Q: A tyrosine on a strand of the Trypanosoma DUF1935 domain-containing protein marks the site where a 90-residue minibinder is modelled.

The target is: MGLSSSKLGQHKLLATPEIRGNMETWLFNGLLLRIIDTPTRTLAFFNNSKDYEFHITYLLKAGSGVQPLDKTALKSQSDGVRCEVVVYPLKTQRFIVGNVGSHESKIEALPLSDNYFRSHPNINERAYHRRLMPPSASWF

The starting binder is: MKKLKYDLTDEKQLRRAFRRLVRIYRKGDMRLKVRIYHFFYLNYGPKVANLPNFKNADKAVDKLVEFFRKNPEKLEQLRSFLEKLFAENQ

Here is the predicted structure of the unmutated complex.
């Protein structure tokens, strides 16, 4: 399945990320792009979706030597340094800069929150939810 | 923030947590159903996401318990979600 099979691994960008990097990884089947620029030691994310927000958490080892970027929250804990941010649709979010090293990460994809709709009053929240309603009750 | 009062590693408590989830889902408005369904869909796949919508609520709970008992590494993400959900839906 030559040519068509080779195309299955590529995803289309819905908008141009504000920054790029030399190491980019697609997550959530093309809905989220993780951007690493090693020369600047920058980790960022681009939300390639219209309908979801991504809640990103990294737990780094103590002494990882990172600084938060933009709206990233950073908190020291007994087991390391916790970094958190929410990335909204079609936004490029700079996350952290520095020496990441060994870490654990958790990324959650969620429907848009009340906070999103409050800051985007031109978007019809009812129509959004109607369009995303789950299928009718299952016979399972 | 309110901590989740269920020990999800204990089968009986996991089952109680899922009974509450299914009740919240079935009583929930459009916004709440979308939130629950798509969280499960994006993180655990469509088969799991359809479980809260089963006509038979007991069967839905059984299958949810079965899935997470077989996939205990997924419990921390679930715990985070349920903690927020239950705090918002007394």
């Amino acid at each position: 399945m030559g040519l068509s099979s080779s195309k299955l691994g590529q995803h289309k960008l819905l908008a141009t990320p504000e920054i790029r990097g030399n190491m980019e990884t697609w997550l959530f089947n093309g809905l989220l792009l993780r951007i690493i620029d090693t020369p600047t030691r920058t980790l960022a994310f681009f939300n390639n979706s219209k309908d979801y927000e991504f809640h990103i958490t990294y737990l780094l080892k103590a002494g990882s030597g990172v600084q938060p970027l933009d709206k990233t929250a950073l908190k020291s804990q007994s087991d390391g340094v916790r970094c958190e941010v929410v990335v909204y649709p079609l936004k490029t979010q700079r996350f952290i800069v520095g020496n990441v090293g060994s870490h654990e990460s958790k990324i959650e994809a969620l429907p848009l929150s009340d906070n999103y709709f409050r800051s985007h009053p031109n978007i019809n929240e009812r129509a959004y939810h109607r369009r995303l309603m789950p299928p009718s009750a299952s016979w399972f | 923030m309110k901590k989740l009062k269920y020990d999800l590693t204990d089968e009986k408590q996991l089952r109680r947590a899922f009974r509450r989830l299914v009740r919240i889902y079935r009583k929930g408005d459009m916004r709440l159903k979308v939130r629950i369904y798509h969280f499960f869909y994006l993180n655990y796949g469509p088969k799991v996401a359809n479980l809260p919508n089963f006509k038979n609520a007991d069967k839905a709970v059984d299958k949810l318990v079965e899935f997470f008992r077989k996939n205990p590494e997924k419990l921390e993400q679930l715990r985070s979600f349920l903690e927020k959900l239950f705090a918002e839906n007394q």

What evidence lies behind each change?

A: Structures and outcomes alike are computed, and no experiment confirms them.

Q: Is p.Met30Leu, in the binder's second helix, likely to be harmful to binding?

A: No, it is likely beneficial, and this variant becomes the template for further changes. Leu30 sits against target His129, Arg130 and Met133, as methionine does, while binder Val34 loses touch with Met133. The less flexible leucine may fill the same spot with less cost in lost motion.

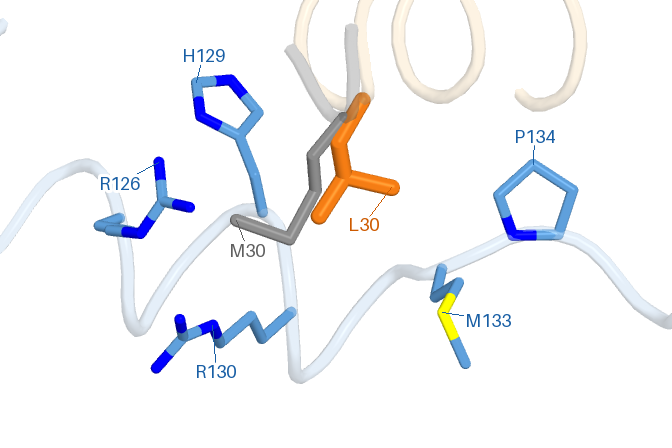
The p.Met30Leu change, with the old side chain gray, the new one orange, and target residues including His129, Arg130 and Met133 blue. Only one of the repeated predictions is pictured each time, with dashes for its possible hydrogen bonds; a bond that most other predictions lack is treated as absent in the text.

Q: Are p.Leu30Gln, p.Arg31His and p.Tyr41Ile together expected to increase affinity?

A: No; a large decrease is expected, with no reliable placement of the binder. In the template, binder Arg31 forms a salt bridge with target Asp114, and binder Tyr41 has no stable contact. Losing that charge pair while making position 30 polar could explain the result, though the changes cannot be judged separately.

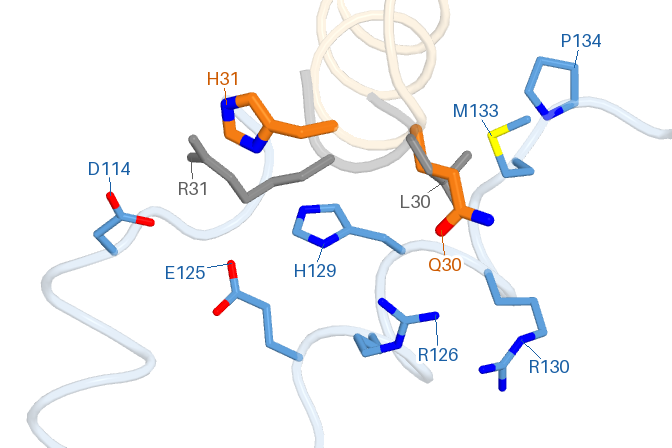
The p.Leu30Gln and p.Arg31His changes beside target Asp114, His129, Arg130 and Met133.

Q: Would swapping the template for the variant with p.Asp29Ser, p.Pro46Ile and p.Asn50Ala improve our hit?

A: Yes, a large improvement is predicted, and all three are carried forward. Of these binder loop residues, only Asn50 touches the target beforehand, at Trp139, and none does steadily afterwards. The binder shifts, bringing its Val22 against target Phe140 and its Tyr25 against Trp139 and Phe140. Binder Asn53 loses a hydrogen bond to the target's Pro135 backbone, and binder Lys84 a salt bridge to target Glu108. The new nonpolar contacts may outweigh those losses, but no single change earns the credit.

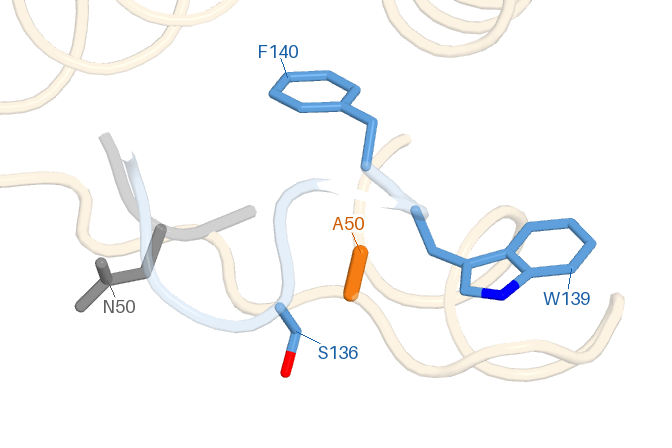
The p.Asn50Ala change near target Ser136, Trp139 and Phe140, with the old binder laid onto the new pose.

Q: Are p.Tyr25Ala, p.Ala60Thr and p.Gln77Glu likely to harm binding?

A: Yes, they are likely very harmful, leaving the binder's position uncertain. Alanine removes the ring that meets target Trp139 and Phe140, while binder Ala60 only grazes Phe140. Binder Gln77 lies against target Glu108, so a glutamate there might be repelled.

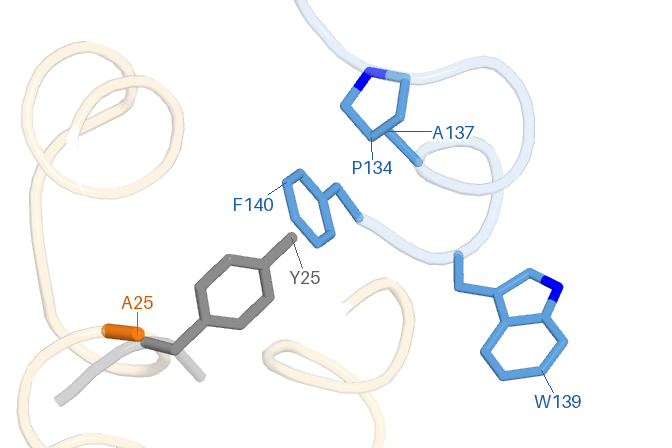
The p.Tyr25Ala change beside target Trp139 and Phe140.

Q: Should we expect higher affinity from p.Arg26Val, p.Asn43Tyr and p.Ala50Val?

A: No; a steep drop is expected. Binder Tyr43 keeps asparagine's hydrogen bond to the target's Ala109 backbone and reaches target Phe28, while positions 26 and 50 stay marginal. The binder moves, however, and its Val22 and Tyr25 leave the target's aromatic tail, which may contribute.

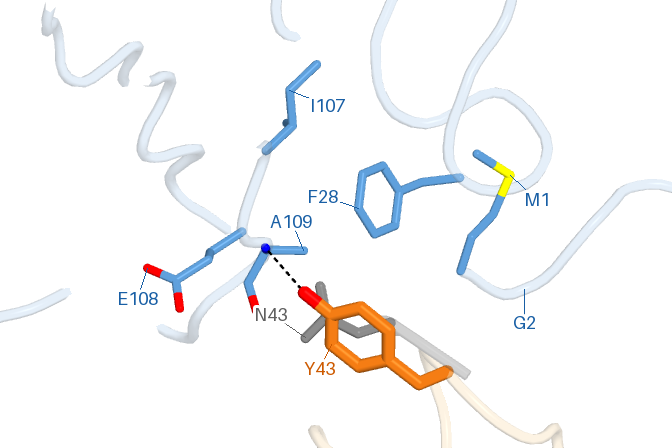
The p.Asn43Tyr change near target Phe28 and Ala109.

Q: Would adopting p.Tyr25Phe improve our hit?

A: No, it is a lateral move in the prediction, so the template stays. Phenylalanine meets target Trp139 and Phe140 as tyrosine does, suggesting that the hydroxyl adds little at this first-helix position.

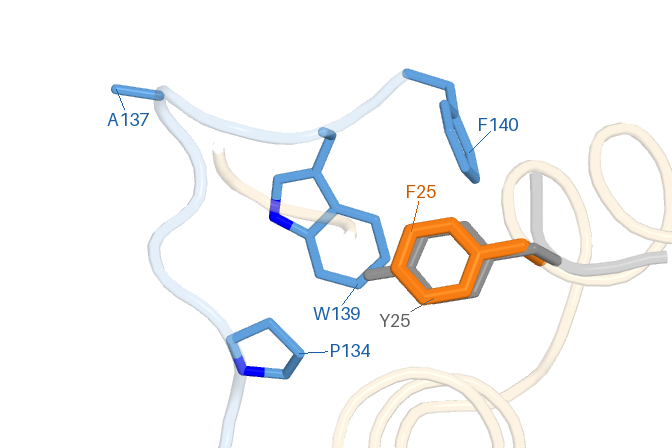
The p.Tyr25Phe change beside target Trp139 and Phe140.

Q: Is combining p.Arg31Asn, p.Tyr37Trp and p.Phe39Arg likely to hurt binding?

A: Yes, likely severely, and no dependable complex emerges. In the template, binder Arg31 pairs with target Asp114, binder Tyr37 rests on target Pro134 and Pro135, and binder Phe39 covers target Glu108 and Leu110. The lost charge, the larger ring or a new charge beside leucine could each be responsible.

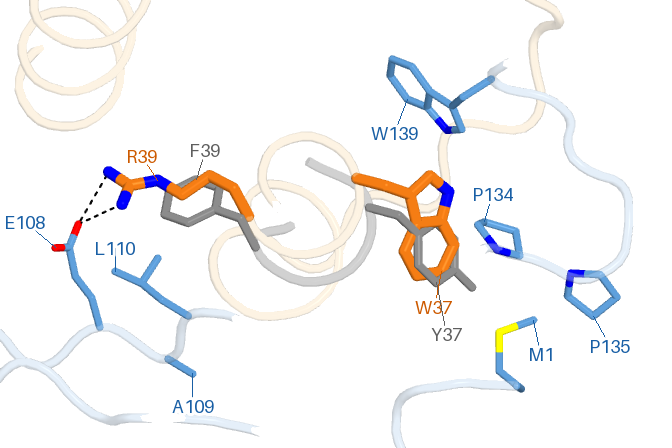
The p.Phe39Arg and p.Tyr37Trp changes near target Glu108, Leu110, Pro134 and Pro135.

Q: Are p.Leu21Val, p.Arg26Met and p.Leu30Phe expected to raise affinity?

A: No; a large fall is expected, without a trustworthy bound arrangement. In the template, binder Leu21 touches target Phe140, and binder Arg26 skims the same tail. Valine may fall short, or phenylalanine may crowd target His129 and Met133, but neither effect is isolated.

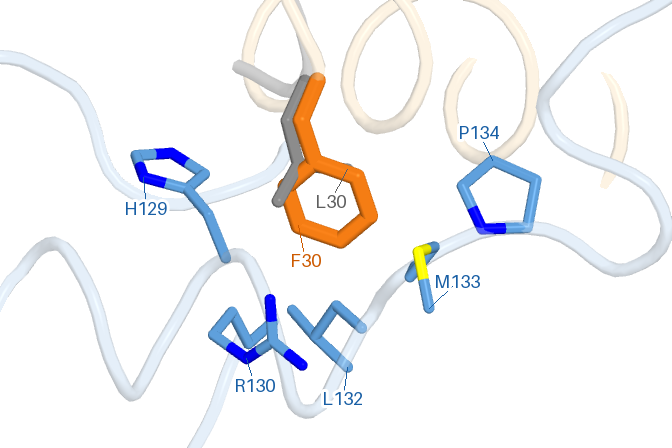
The p.Leu30Phe change near target His129, Arg130 and Met133, with the variant laid onto the earlier design's pose.

Q: Would switching to p.Phe39Val give us a better hit?

A: No, predicted binding is about level, and the template stands. The ring's contact with target Glu108 and Leu110 gives way to valine's light touch on Ala109, Leu110 and Pro111. A large aromatic group therefore seems unnecessary over this strand.

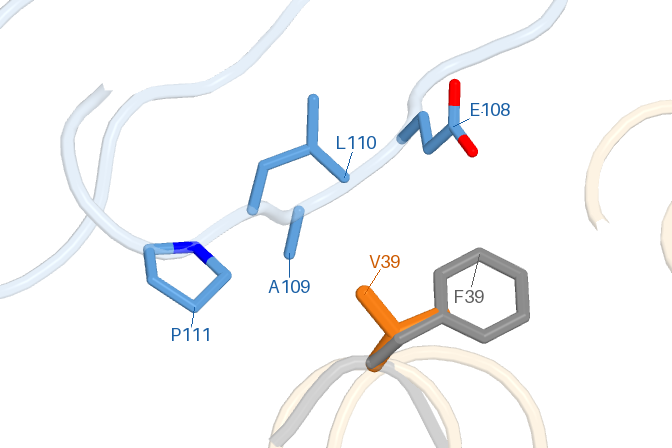
The p.Phe39Val change along target Glu108, Ala109, Leu110 and Pro111.

Q: Is p.Tyr25Leu likely to be harmful?

A: No, it is likely neutral, and is not carried forward. Leucine gives up the contacts with target Trp139 and Phe140, and binder Val22 also leaves Phe140. These tail contacts look dispensable, which weakens them as an explanation for the earlier gain and losses.

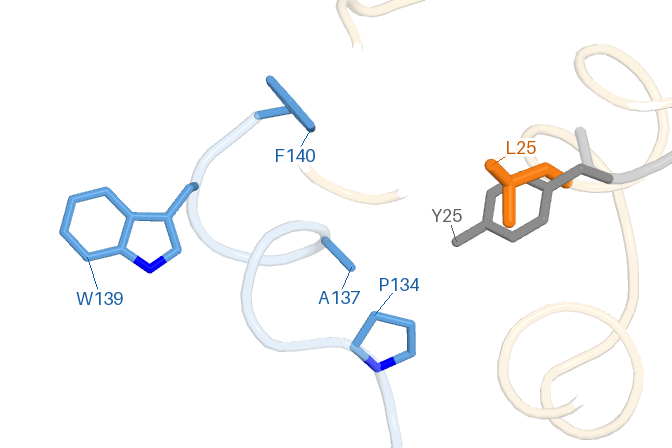
The p.Tyr25Leu change near target Trp139 and Phe140.

Q: Is p.Tyr25Trp expected to increase affinity?

A: No; a large decrease is expected. Binder Trp25 keeps target Phe140 but trades Trp139 for Met133. Since phenylalanine and leucine are tolerated, the bulkier ring may fit poorly, although the contacts alone do not explain so large a loss.

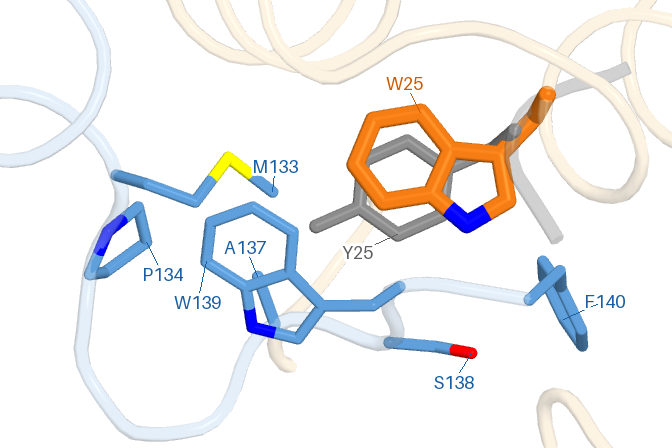
The p.Tyr25Trp change beside target Met133, Trp139 and Phe140.

Q: Would a variant with p.Tyr37Trp, p.Leu42Val and p.Asn43His improve on the template?

A: No, a major setback is predicted. Binder Trp37 still meets target Pro134 and Pro135, binder Val42 retains target Tyr52 and Ala109, and binder His43 keeps the backbone hydrogen bond. The latter two also reach target Phe28, and binder Lys84 regains its salt bridge, while binder Val22 and Tyr25 leave the tail. These contacts offer no clear explanation.

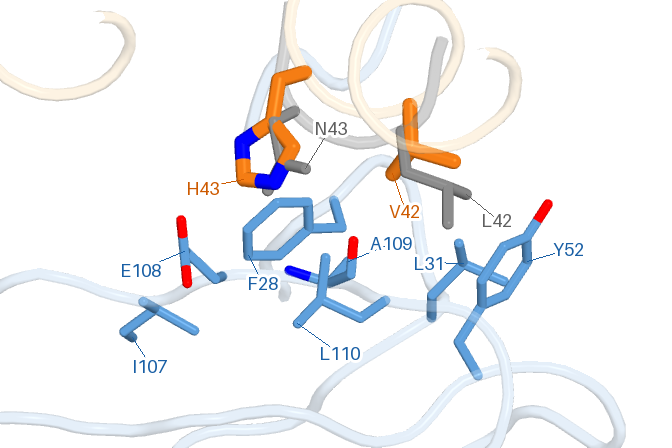
The p.Leu42Val and p.Asn43His changes near target Phe28, Tyr52 and Ala109.

Q: Are p.Tyr25Phe, p.Leu51Phe and p.Pro52Leu likely to damage binding?

A: Yes, they are likely harmful. Binder positions 51 and 52 lose their faint contact with target Trp139, which binder Phe25 now only brushes, and binder Tyr37 loses target Pro135. Because p.Tyr25Phe alone is neutral, the loop changes or the combination probably bear the cost.

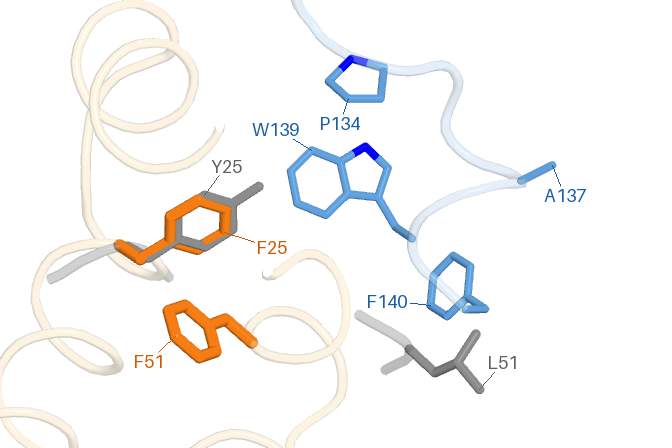
The p.Tyr25Phe and p.Leu51Phe changes near target Pro134, Trp139 and Phe140.

Q: Should p.Asn43Ile alone increase affinity?

A: No; a sharp decrease is expected, and the binder cannot be placed with confidence. Binder Asn43 hydrogen-bonds to the backbone of target Ala109, which isoleucine's side chain cannot do. Size may matter too, since the tyrosine and histidine variants keep the bond yet fare badly, albeit alongside other changes.

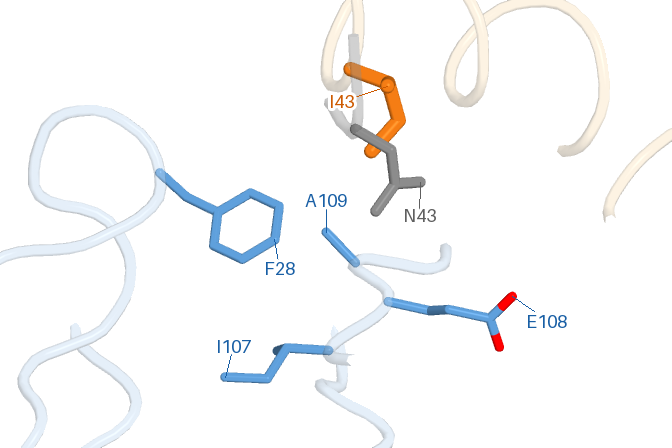
The p.Asn43Ile change beside target Phe28, Ile107, Glu108 and Ala109.

Q: Would taking p.Lys33Val, p.Asn43Phe and p.Val48Tyr improve our hit?

A: No, the prediction is a large setback with no settled binding position. In the template, binder Lys33 touches target Pro134 and binder Val48 touches target Phe140. Losing the polar group at position 43 is a plausible cause, given the isoleucine result, but the other changes may contribute.

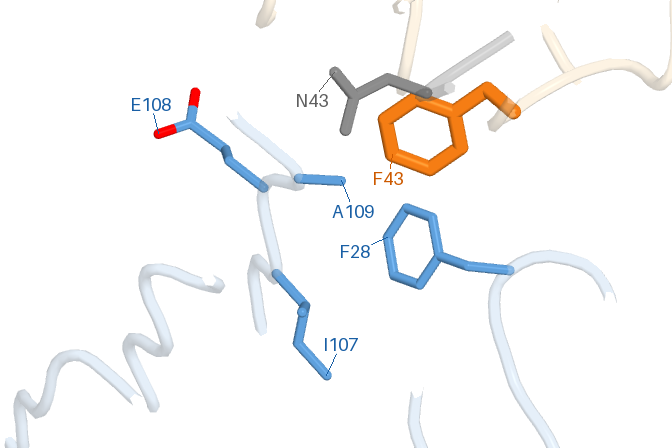
The p.Asn43Phe change near target Phe28 and Ala109.

Q: Are p.Val22Ala, p.Lys47Gly and p.Pro52Asn likely to be harmful?

A: No, they are likely beneficial, and this variant becomes the template. None of the new residues holds a steady target contact, whereas binder Val22 previously meets target Phe140 and binder Pro52 grazes target Trp139. The binder shifts, and its Tyr25 and Val48 also leave the tail. The contacts do not explain the gain, but again suggest that the aromatic tail is optional.

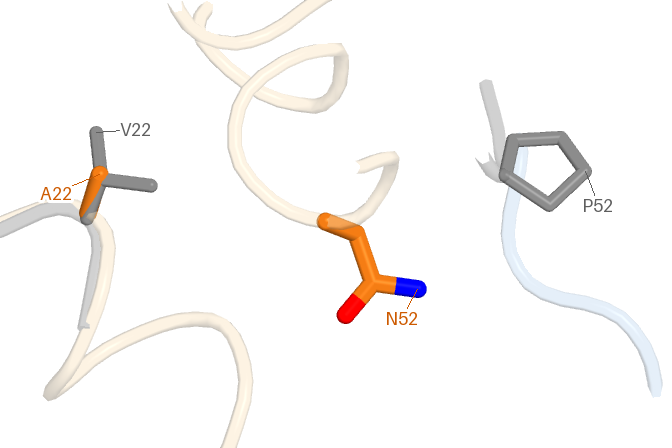
The p.Pro52Asn and p.Val22Ala changes, with the old binder laid onto the new pose and no target residue near enough to draw.

Q: Are p.His38Ser, p.Asn43Gln and p.Lys84Arg expected to increase affinity?

A: No; a large decrease is expected. Binder Ser38 keeps target Pro111 but loses histidine's packing and backbone hydrogen bond with target Leu132. Binder Gln43, one carbon longer than asparagine, loses the bond to target Ala109. Binder Arg84 gains a salt bridge to target Glu108, apparently too little to compensate.

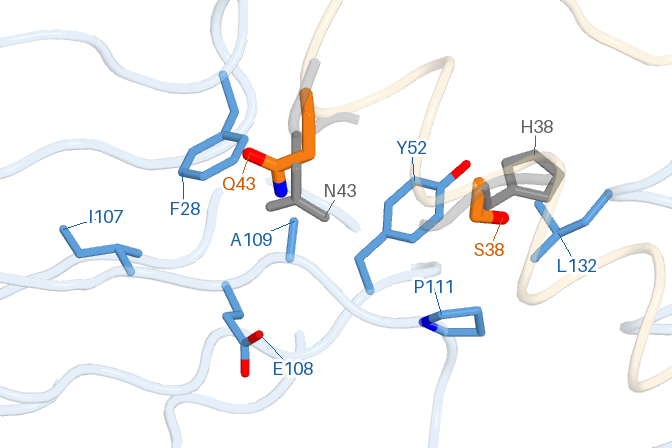
The p.Asn43Gln and p.His38Ser changes near target Ala109, Pro111 and Leu132.

Q: Which design comes out best overall?

A: It carries p.Val22Ala, p.Asp29Ser, p.Met30Leu, p.Pro46Ile, p.Lys47Gly, p.Asn50Ala and p.Pro52Asn. Its predicted binding is far better than the starting design's, and its interface is confidently modelled.

Its sequence is: MKKLKYDLTDEKQLRRAFRRLARIYRKGSLRLKVRIYHFFYLNYGIGVAALNNFKNADKAVDKLVEFFRKNPEKLEQLRSFLEKLFAENQ

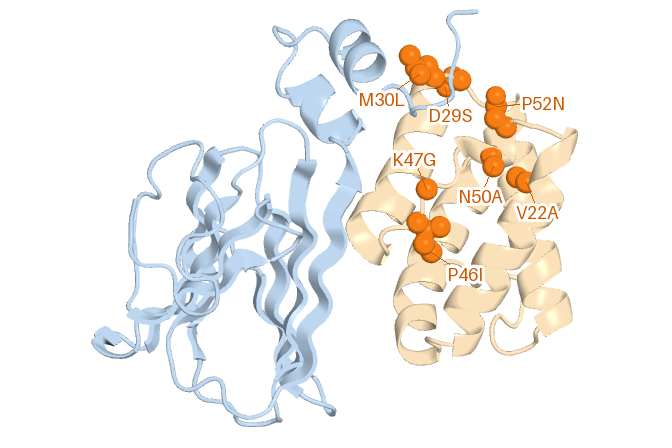
The final complex, with the target pale blue, the binder pale orange and side chains that differ from the start as orange spheres.

Q: What does this target want from a binder?

A: The predictions favor an interface carried by the binder's second helix. Its nonpolar Leu30 and Val34 cover the target around His129, its Tyr37 rests on target Pro134 and Pro135, and its Leu42 meets target Tyr52. Binder His38 and Asn43 hydrogen-bond to the target backbone at Leu132 and Ala109, and binder Arg31 pairs with target Asp114. From the fourth helix, binder Glu76 pairs with target Lys106, and binder Gln77 bonds to the target's Ile107 backbone.

Single changes support leucine at 30 and asparagine at 43 most directly, while position 39 tolerates valine and position 25 accepts phenylalanine or leucine. Grouped changes in and around the loops can help without touching the target. The predictions disfavor tryptophan at 25, nonpolar or larger residues at 43, and combinations that give up the backbone hydrogen bonds or the salt bridge to target Asp114.